# Editing a nanobody against L-2-amino-thiazoline-4-carboxylic acid hydrolase

The surface this nanobody covered was part loop and part strand. The loop offered a glycine, a glutamine, a proline and a tyrosine in a row, while the strands presented aromatic rings among charged side chains. It belonged to L-2-amino-thiazoline-4-carboxylic acid hydrolase from the Terrabacteria group, and the sequence used may be just one domain of that enzyme. All structures and effects on binding described here came from computational prediction, not from laboratory experiments.

Target sequence: MKYKGFYFLLFKGPMKKVLIEKYDKAYASEIIKKSKIIYRKLIEEADDIGNDNPMAYNEMFALAFVAPYIASEKKIPPEIIQEMMRQSLYSVKWYFSLINLNTKRGKELNKKNILKYYKWYTEEKEKLYPTSFKVDFEGQPYEGACYYRITRCPICIYTKKLNVFELMPLFCELDDLMISLQHGVLHRKETIAKGGDYCDYFIVGDKV

Starting nanobody: EVQLVESGGGLVQAGGSLRLSCVASGIDISNNWMAWYRQPPGNERDWVATIAPSFEIYADSVKGRFTVSRDNAKNTLYLQMNSLEPEDTATYYCWDSANKIWGQGTLVTVSS

Co-folded model of the target and the binder:
């Protein structure tokens, strides 16, 4: 993939703060320095999923947190890596708050983003980028619902190749947080990370 | 012509069980997204449950008490309702997502 340092630059602060709290300043600085180099390599060596891919940001975001795990030679526990991701999501909660999933408009905007990818990932695009996200967007449980499945995840594929797949269940758990920052609730039965055939997303507003 | 006909409604005591049926004609429901809705007296129509080809989804208010299913041989959708509460009192409707058609509804009354 084409390198963009924006995600690492945006989140190195929250990551370093967690490292200082759990270890010390010297170790945190060492890990962040190594992680910057590793993140660039991770992005450049990842499968090409298309420069105009509307969902590529999901992989670029996740790989920012794979970098410190590799930089520590896996000595940082996965739960501390997850905490880095959690604090990073909190640091950008203003961005998620642009969508309110309690409203019809908020639900439609959320569906529009996933529908944009579904339309982009044509049969031709799949031949070009066979490891990219595959989205099942065949129907809705009711009029105005927000429901979809992901049946292939490039992040899962790449983390298996990197021998760091143990991070994926913990990363997927934070989908609940991302939806809650948009005033929503995620109902989910399966993830690919936990051995399922898909990741299901049933998203409702947090006001009953 | 596509038609949905609900039946099995009636009066039941709280804690009781009831099974609703929705017979479809003019479509094969085995691969359709089919749903149950209910309309409490004086209120808007609320979604209850949906059956898709490979899974079912329930509203939180009925999860664990209600089960949606279908019988392909009878081209019929079912709603098994257990542990009924007075709040479940409503007219229950069958919905076909593909054709966007409603049944006429069947009244369920749960007495305390």
């Amino acid at each position: 993939m084409k390198y963009k340092g924006f995600y690492f630059l945006l989140f190195k602060g929250p990551m370093k703060k967690v490292l200082i709290e759990k270890y010390d300043k010297a170790y945190a600085s060492e890990i962040i320095k190594k992680s910057k180099i590793i993140y660039r390599k991770l992005i450049e060596e990842a499968d090409d999923i298309g420069n105009d891919n509307p969902m590529a940001y999901n992989e670029m975001f996740a790989l920012a947190f794979v970098a410190p795990y590799i930089a520590s030679e896996k000595k940082i526990p996965p739960e501390i890596i997850q905490e880095m991701m959690r604090q990073s999501l909190y640091s950008v909660k203003w961005y998620f708050s642009l969508i309110n999933l309690n409203t019809k408009r908020g639900k439609e905007l959320n569906k529009k983003n996933i529908l944009k990818y579904y339309k982009w990932y044509t049969e031709e695009k799949e031949k070009l980028y066979p490891t990219s996200f595959k989205v099942d967007f065949e129907g809705q449980p009711y009029e105005g619902a927000c429901y979809y499945r992901i049946t292939r995840c490039p992040i899962c594929i790449y983390t298996k190749k990197l021998n760091v797949f143990e991070l994926m269940p913990l990363f997927c758990e934070l989908d609940d947080l991302m939806i809650s920052l948009q005033h929503g609730v995620l109902h989910r039965k399966e993830t690919i990370a936990k051995g399922g055939d898909y990741c299901d997303y049933f998203i409702v507003g947090d006001k009953v | 012509e596509v038609q949905l006909v609900e039946s099995g409604g009636g009066l039941v005591q709280a804690g009781g069980s009831l099974r609703l049926s929705c017979v479809a004609s003019g479509i094969d429901i085995s691969n359709n997204w089919m749903a149950w809705y209910r309309q409490p007296p004086g209120n808007e129509r609320d979604w209850v449950a949906t059956i898709a080809p490979s899974f079912e989804i329930y509203a939180d208010s009925v999860k664990g008490r209600f089960t949606v299913s279908r019988d392909n041989a009878k081209n019929t959708l079912y709603l098994q309702m257990n542990s009924l509460e007075p709040e479940d009192t409503a007219t229950y409707y069958c919905w076909d997502s593909a054709n966007k058609i409603w049944g006429q509804g069947t009244l369920v009354t749960v007495s305390s």

Residues are numbered sequentially along each chain, without an antibody numbering scheme. At the start, the binder's Trp33 in CDR1, Trp47 in the framework, and Thr50 and Ile57 in CDR2 gathered around the target's Pro141. Trp47 and Thr50 also made hydrogen bonds to that proline's backbone, while the binder's Ser54 and Phe55 reached the target's Arg149. Each candidate carried a single edit and was compared with the incumbent, the best design up to that point.

## Phenylalanine 55 to tyrosine

Changing phenylalanine 55 to tyrosine in CDR2 gave a candidate that scored below the starting design. The phenylalanine had rested against the target's Tyr147 and Arg149. Tyrosine keeps the ring and adds a hydroxyl, which may have lacked room or a partner, but the candidate had no reliable predicted pose in which to check.

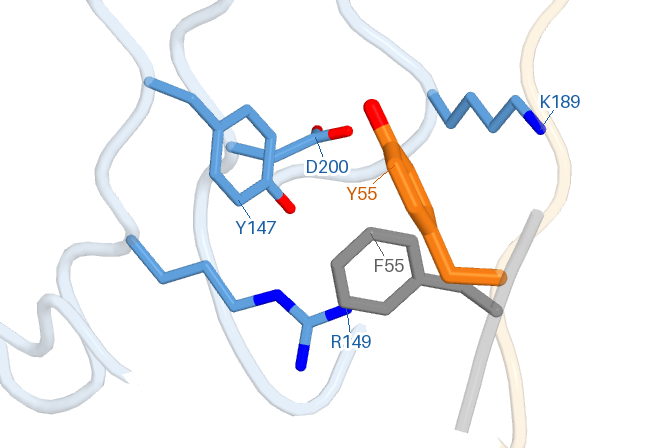
Phenylalanine 55 to tyrosine, with the old side chain in gray, the new one in orange, and the target's Tyr147, Arg149, Lys189 and Asp200 in blue. Only one of the repeated predictions is pictured each time, with dashes for its possible hydrogen bonds; only those that persist from model to model count as bonds in the text.

## Isoleucine 57 to tyrosine

The predicted effect of isoleucine 57 to tyrosine, also in CDR2, was negative. Isoleucine had sat against the target's Pro141, Tyr147 and Phe202, a largely nonpolar patch. The new candidate's placement was uncertain, leaving open whether the larger ring or its polar tip was the trouble.

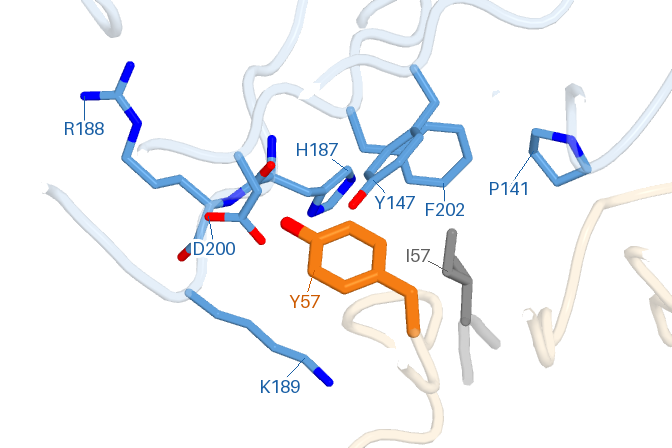
Isoleucine 57 to tyrosine, with target residues including Pro141, Tyr147 and Phe202.

## Isoleucine 57 to phenylalanine

With isoleucine 57 changed to phenylalanine, the candidate scored above the starting design and became the incumbent. The ring touched the same target residues as isoleucine: Pro141, Tyr147 and Phe202. Elsewhere, the binder's Trp47 stopped packing against Pro141, and its Phe55 came away from Tyr147.

The gain therefore probably reflected a better fit, since a flat aromatic face suits proline and other rings. It also suggested that tyrosine's problem here had been its hydroxyl, which is costly to bury without a partner.

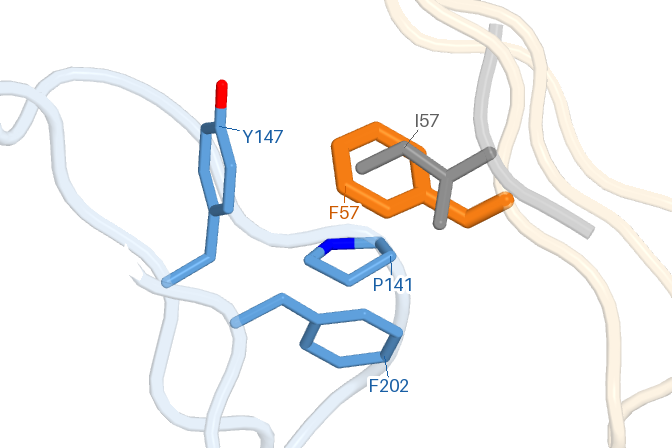
Isoleucine 57 to phenylalanine beside the target's Pro141, Tyr147 and Phe202.

## Tryptophan 33 to arginine

In CDR1, tryptophan 33 to arginine scored far below the incumbent. Tryptophan had spread across the target's Gly139, Gln140 and Pro141 and on to Tyr147, linking loop and strand. Arginine is long, but it is flexible and charged, and presumably could not replace that broad, rigid surface. No dependable pose emerged.

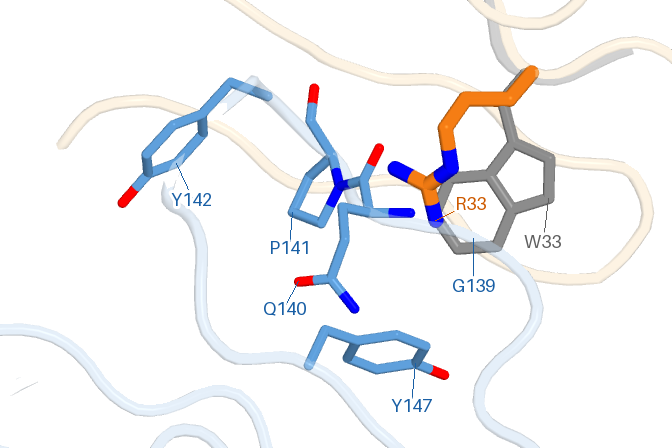
Tryptophan 33 to arginine, laid onto the earlier design's pose, with the target's Gly139 to Tyr142 and Tyr147.

## Alanine 35 to valine

Alanine 35 to valine, another CDR1 edit, had a negative predicted effect. The alanine had only grazed the target's Pro141, which might suggest a gap to fill. Valine's branched side chain may instead have crowded the proline or neighboring binder residues, although the complex was too uncertain to show this.

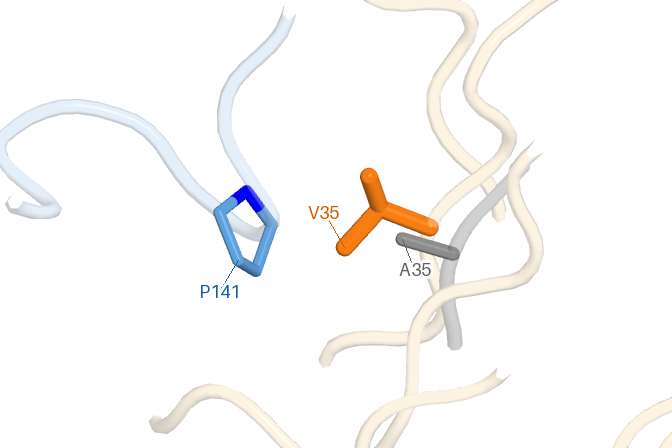
Alanine 35 to valine next to the target's Pro141.

## Tryptophan 33 to isoleucine

Replacing tryptophan 33 with isoleucine put the candidate far below the incumbent. Isoleucine is hydrophobic, but compact where tryptophan had stretched from the target's Gly139 to Tyr147. The prediction did not settle on a binding arrangement, and a reasonable inference was that nonpolar character alone could not do this job.

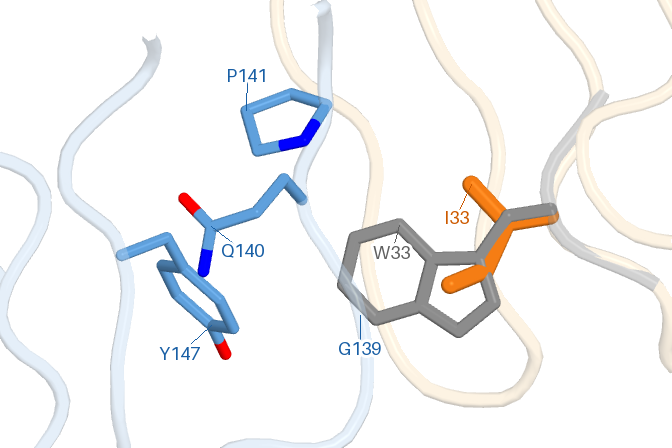
Tryptophan 33 to isoleucine, superimposed on the earlier design's pose, with the target's Gly139, Gln140, Pro141 and Tyr147.

## Tryptophan 33 to histidine

For tryptophan 33 to histidine, the predicted effect was strongly negative. Histidine retains a flat aromatic ring with a nitrogen, but it is smaller and more polar. It probably covered too little of the target loop around Pro141, though again there was no trustworthy pose to inspect.

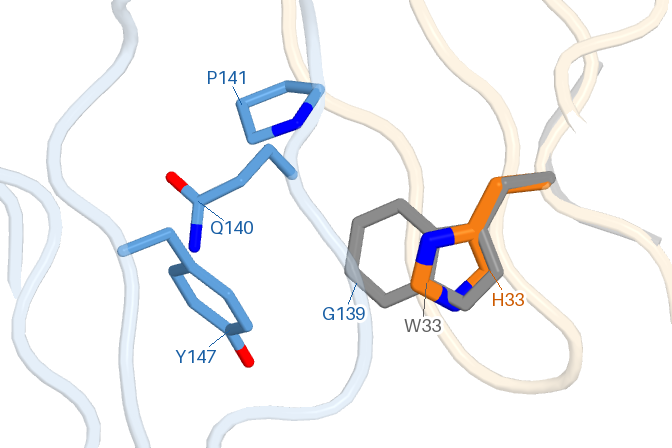
Tryptophan 33 to histidine, placed on the earlier design's pose, near the target's Gly139, Gln140, Pro141 and Tyr147.

## Alanine 98 to lysine

Alanine 98 to lysine, in CDR3, scored above the incumbent and was carried forward alongside Phe57. Neither alanine nor lysine made a consistent contact with the target, so the contacts did not explain the improvement. An influence on the loop's shape or the binder's overall charge was possible but unproven.

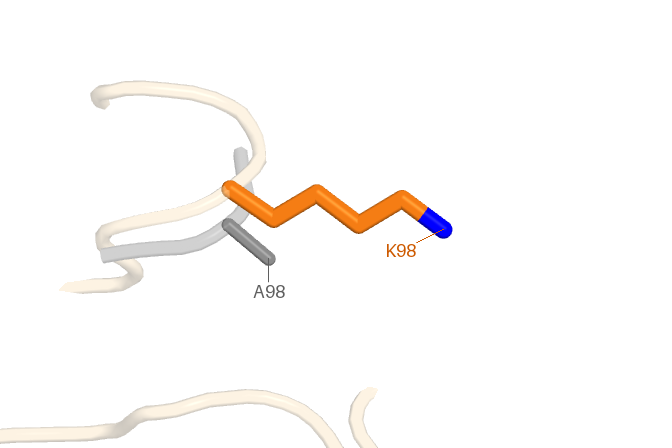
Alanine 98 to lysine, with no target residue close enough to be drawn.

## Threonine 50 to isoleucine

A large negative predicted effect followed the CDR2 edit of threonine 50 to isoleucine. Threonine had both nestled against the target's Pro141 and hydrogen-bonded to its backbone. Isoleucine is similarly branched, but it is larger and has no hydroxyl. The candidate could not be placed with confidence, plausibly because it gave up that bond while adding bulk in a tight spot.

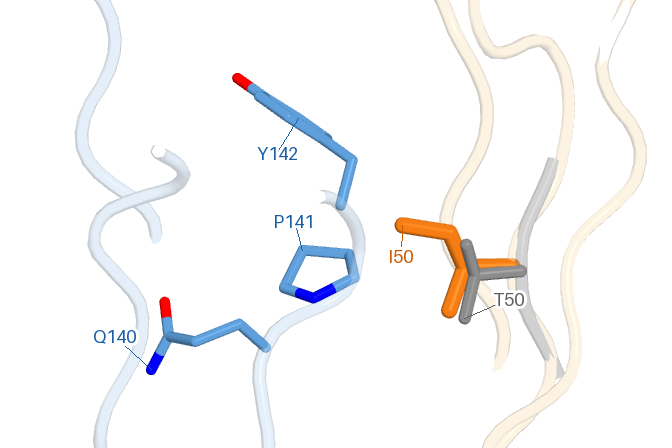
Threonine 50 to isoleucine, laid onto the earlier design's pose, with the target's Gln140, Pro141 and Tyr142.

## Phenylalanine 55 to arginine

The candidate with phenylalanine 55 changed to arginine scored above the incumbent and took its place. By this stage, the phenylalanine had been lying against the target's Arg149 and Tyr198. Arginine lay along Tyr147 and Lys189 instead, hydrogen-bonded to the backbone of His187 and formed a salt bridge with Asp200.

Other binder residues joined in: Glu56 formed a salt bridge with the target's Lys189, and Asp60 and Lys63 hydrogen-bonded to His187. Arginine's reach and positive charge, both missing from phenylalanine and tyrosine, appeared to suit this polar part of the surface.

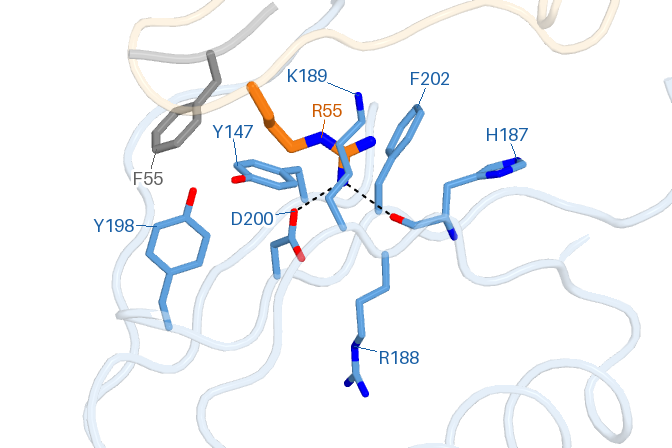
Phenylalanine 55 to arginine among target residues including Tyr147, His187, Lys189, Tyr198 and Asp200.

## Tryptophan 33 to asparagine

Tryptophan 33 to asparagine scored far below the new incumbent. The tryptophan now touched the target's Glu138 as well as Gly139, Gln140, Pro141 and Tyr147. A short polar amide offers little of that surface, and the modelled complex became unreliable. Like the earlier replacements, it pointed to a need for a large, flat ring system.

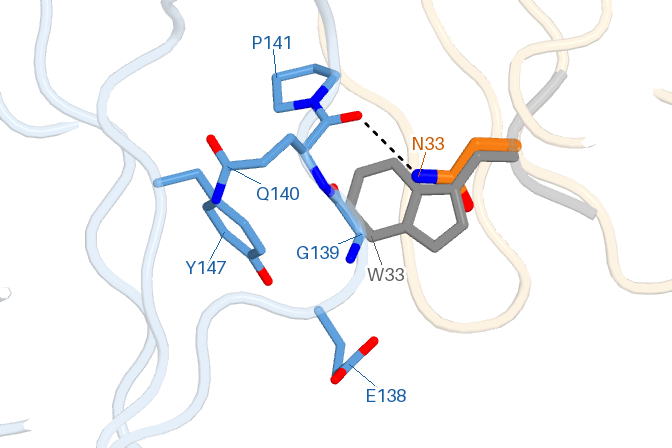
Tryptophan 33 to asparagine beside the target's Glu138 to Pro141 and Tyr147.

## Serine 54 to glutamine

The predicted effect of serine 54 to glutamine, in CDR2, was neutral, and the incumbent stayed. Serine had been hydrogen-bonding to the target's Glu138. Glutamine exchanged that for packing against Arg149 and Tyr198, with a hydrogen bond from its own backbone to Tyr198. Meanwhile, the binder's Trp47 lost its packing on Pro141, which it had regained, and Asp60 lost its bond to His187. Gains and losses may simply have cancelled.

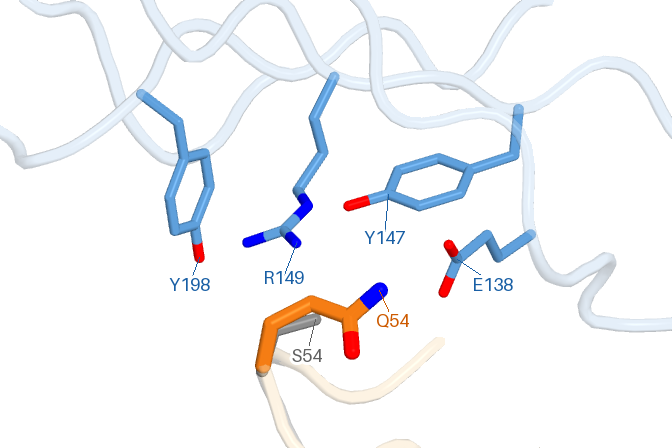
Serine 54 to glutamine with the target's Glu138, Tyr147, Arg149 and Tyr198.

## Serine 54 to asparagine

Serine 54 to asparagine scored about level with the incumbent and was not kept. The shorter amide only brushed the target's Arg149 and Tyr198. Serine's bond to Glu138 disappeared, as did the bond from the binder's Lys63 to His187. The unchanged outcome suggested that neither was essential.

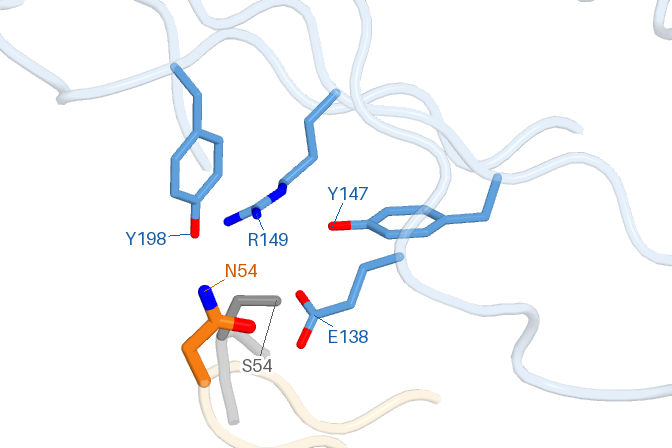
Serine 54 to asparagine near the target's Glu138, Tyr147, Arg149 and Tyr198.

## Serine 54 to histidine

Changing serine 54 to histidine had a positive predicted effect, making this candidate the incumbent. In place of serine's bond to Glu138, histidine hydrogen-bonded to the target's Tyr147 and settled against Tyr147, Arg149 and Tyr198. Its backbone also bonded to Tyr198, while the binder's Asp60 lost its bond to His187.

Glutamine had made similar contacts with Arg149 and Tyr198 without any gain. The likely difference was Tyr147, which histidine's polar ring could engage through both packing and hydrogen bonding.

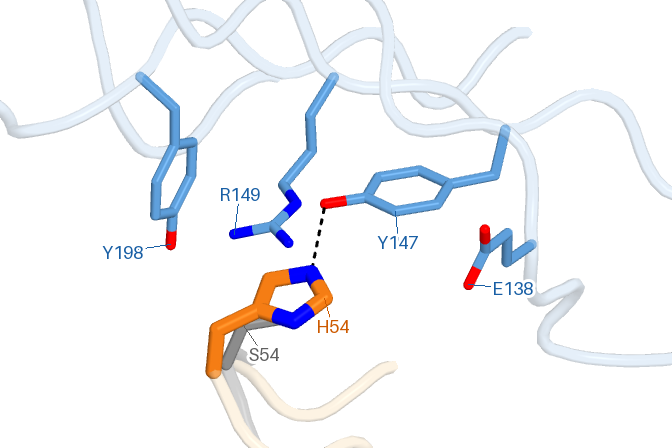
Serine 54 to histidine with the target's Glu138, Tyr147, Arg149 and Tyr198.

## Phenylalanine 57 to isoleucine

Reverting phenylalanine 57 to isoleucine left the candidate far below the incumbent. The edit removed the ring from the target's Pro141, Tyr147 and Phe202, and no convincing pose remained. Isoleucine had been workable in the starting design, so the reshaped CDR2 may have come to depend on phenylalanine's fit.

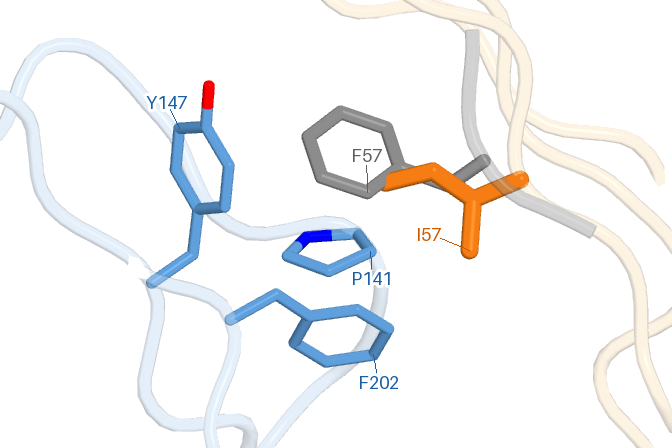
Phenylalanine 57 to isoleucine beside the target's Pro141, Tyr147 and Phe202.

## The best design and what the target wants

The best design combined His54, Arg55, Phe57 and Lys98. It scored far above the starting nanobody, and its interface was predicted with confidence.

Final nanobody: EVQLVESGGGLVQAGGSLRLSCVASGIDISNNWMAWYRQPPGNERDWVATIAPHREFYADSVKGRFTVSRDNAKNTLYLQMNSLEPEDTATYYCWDSKNKIWGQGTLVTVSS

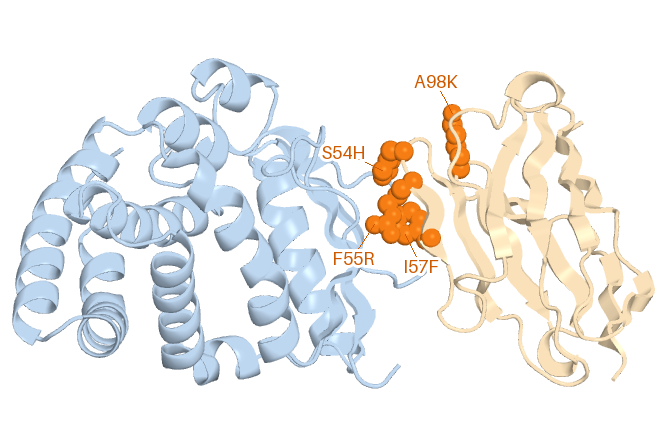
The whole final complex, with the target in pale blue, the binder in pale orange, and side chains that differ from the start as orange spheres.

The predictions favored a close enclosure around the target's Pro141. On the binder, that meant tryptophan's broad face at 33, threonine's small hydrogen-bonding side chain at 50, and phenylalanine's nonpolar ring at 57. Framework Trp47 also bonded to the proline's backbone and packed against Pro141 and Tyr142, though it was never edited.

Toward the target's strands, the predictions favored side chains that combine packing with polar contacts: histidine at 54 for Tyr147, Arg149 and Tyr198, and arginine at 55 for Asp200 and the His187 backbone. Lysine at 98 was preferred to alanine for no visible reason. The choices to avoid, by these predictions, were smaller or more flexible replacements for Trp33, valine at 35, isoleucine at 50 or 57, and tyrosine at 55 or 57.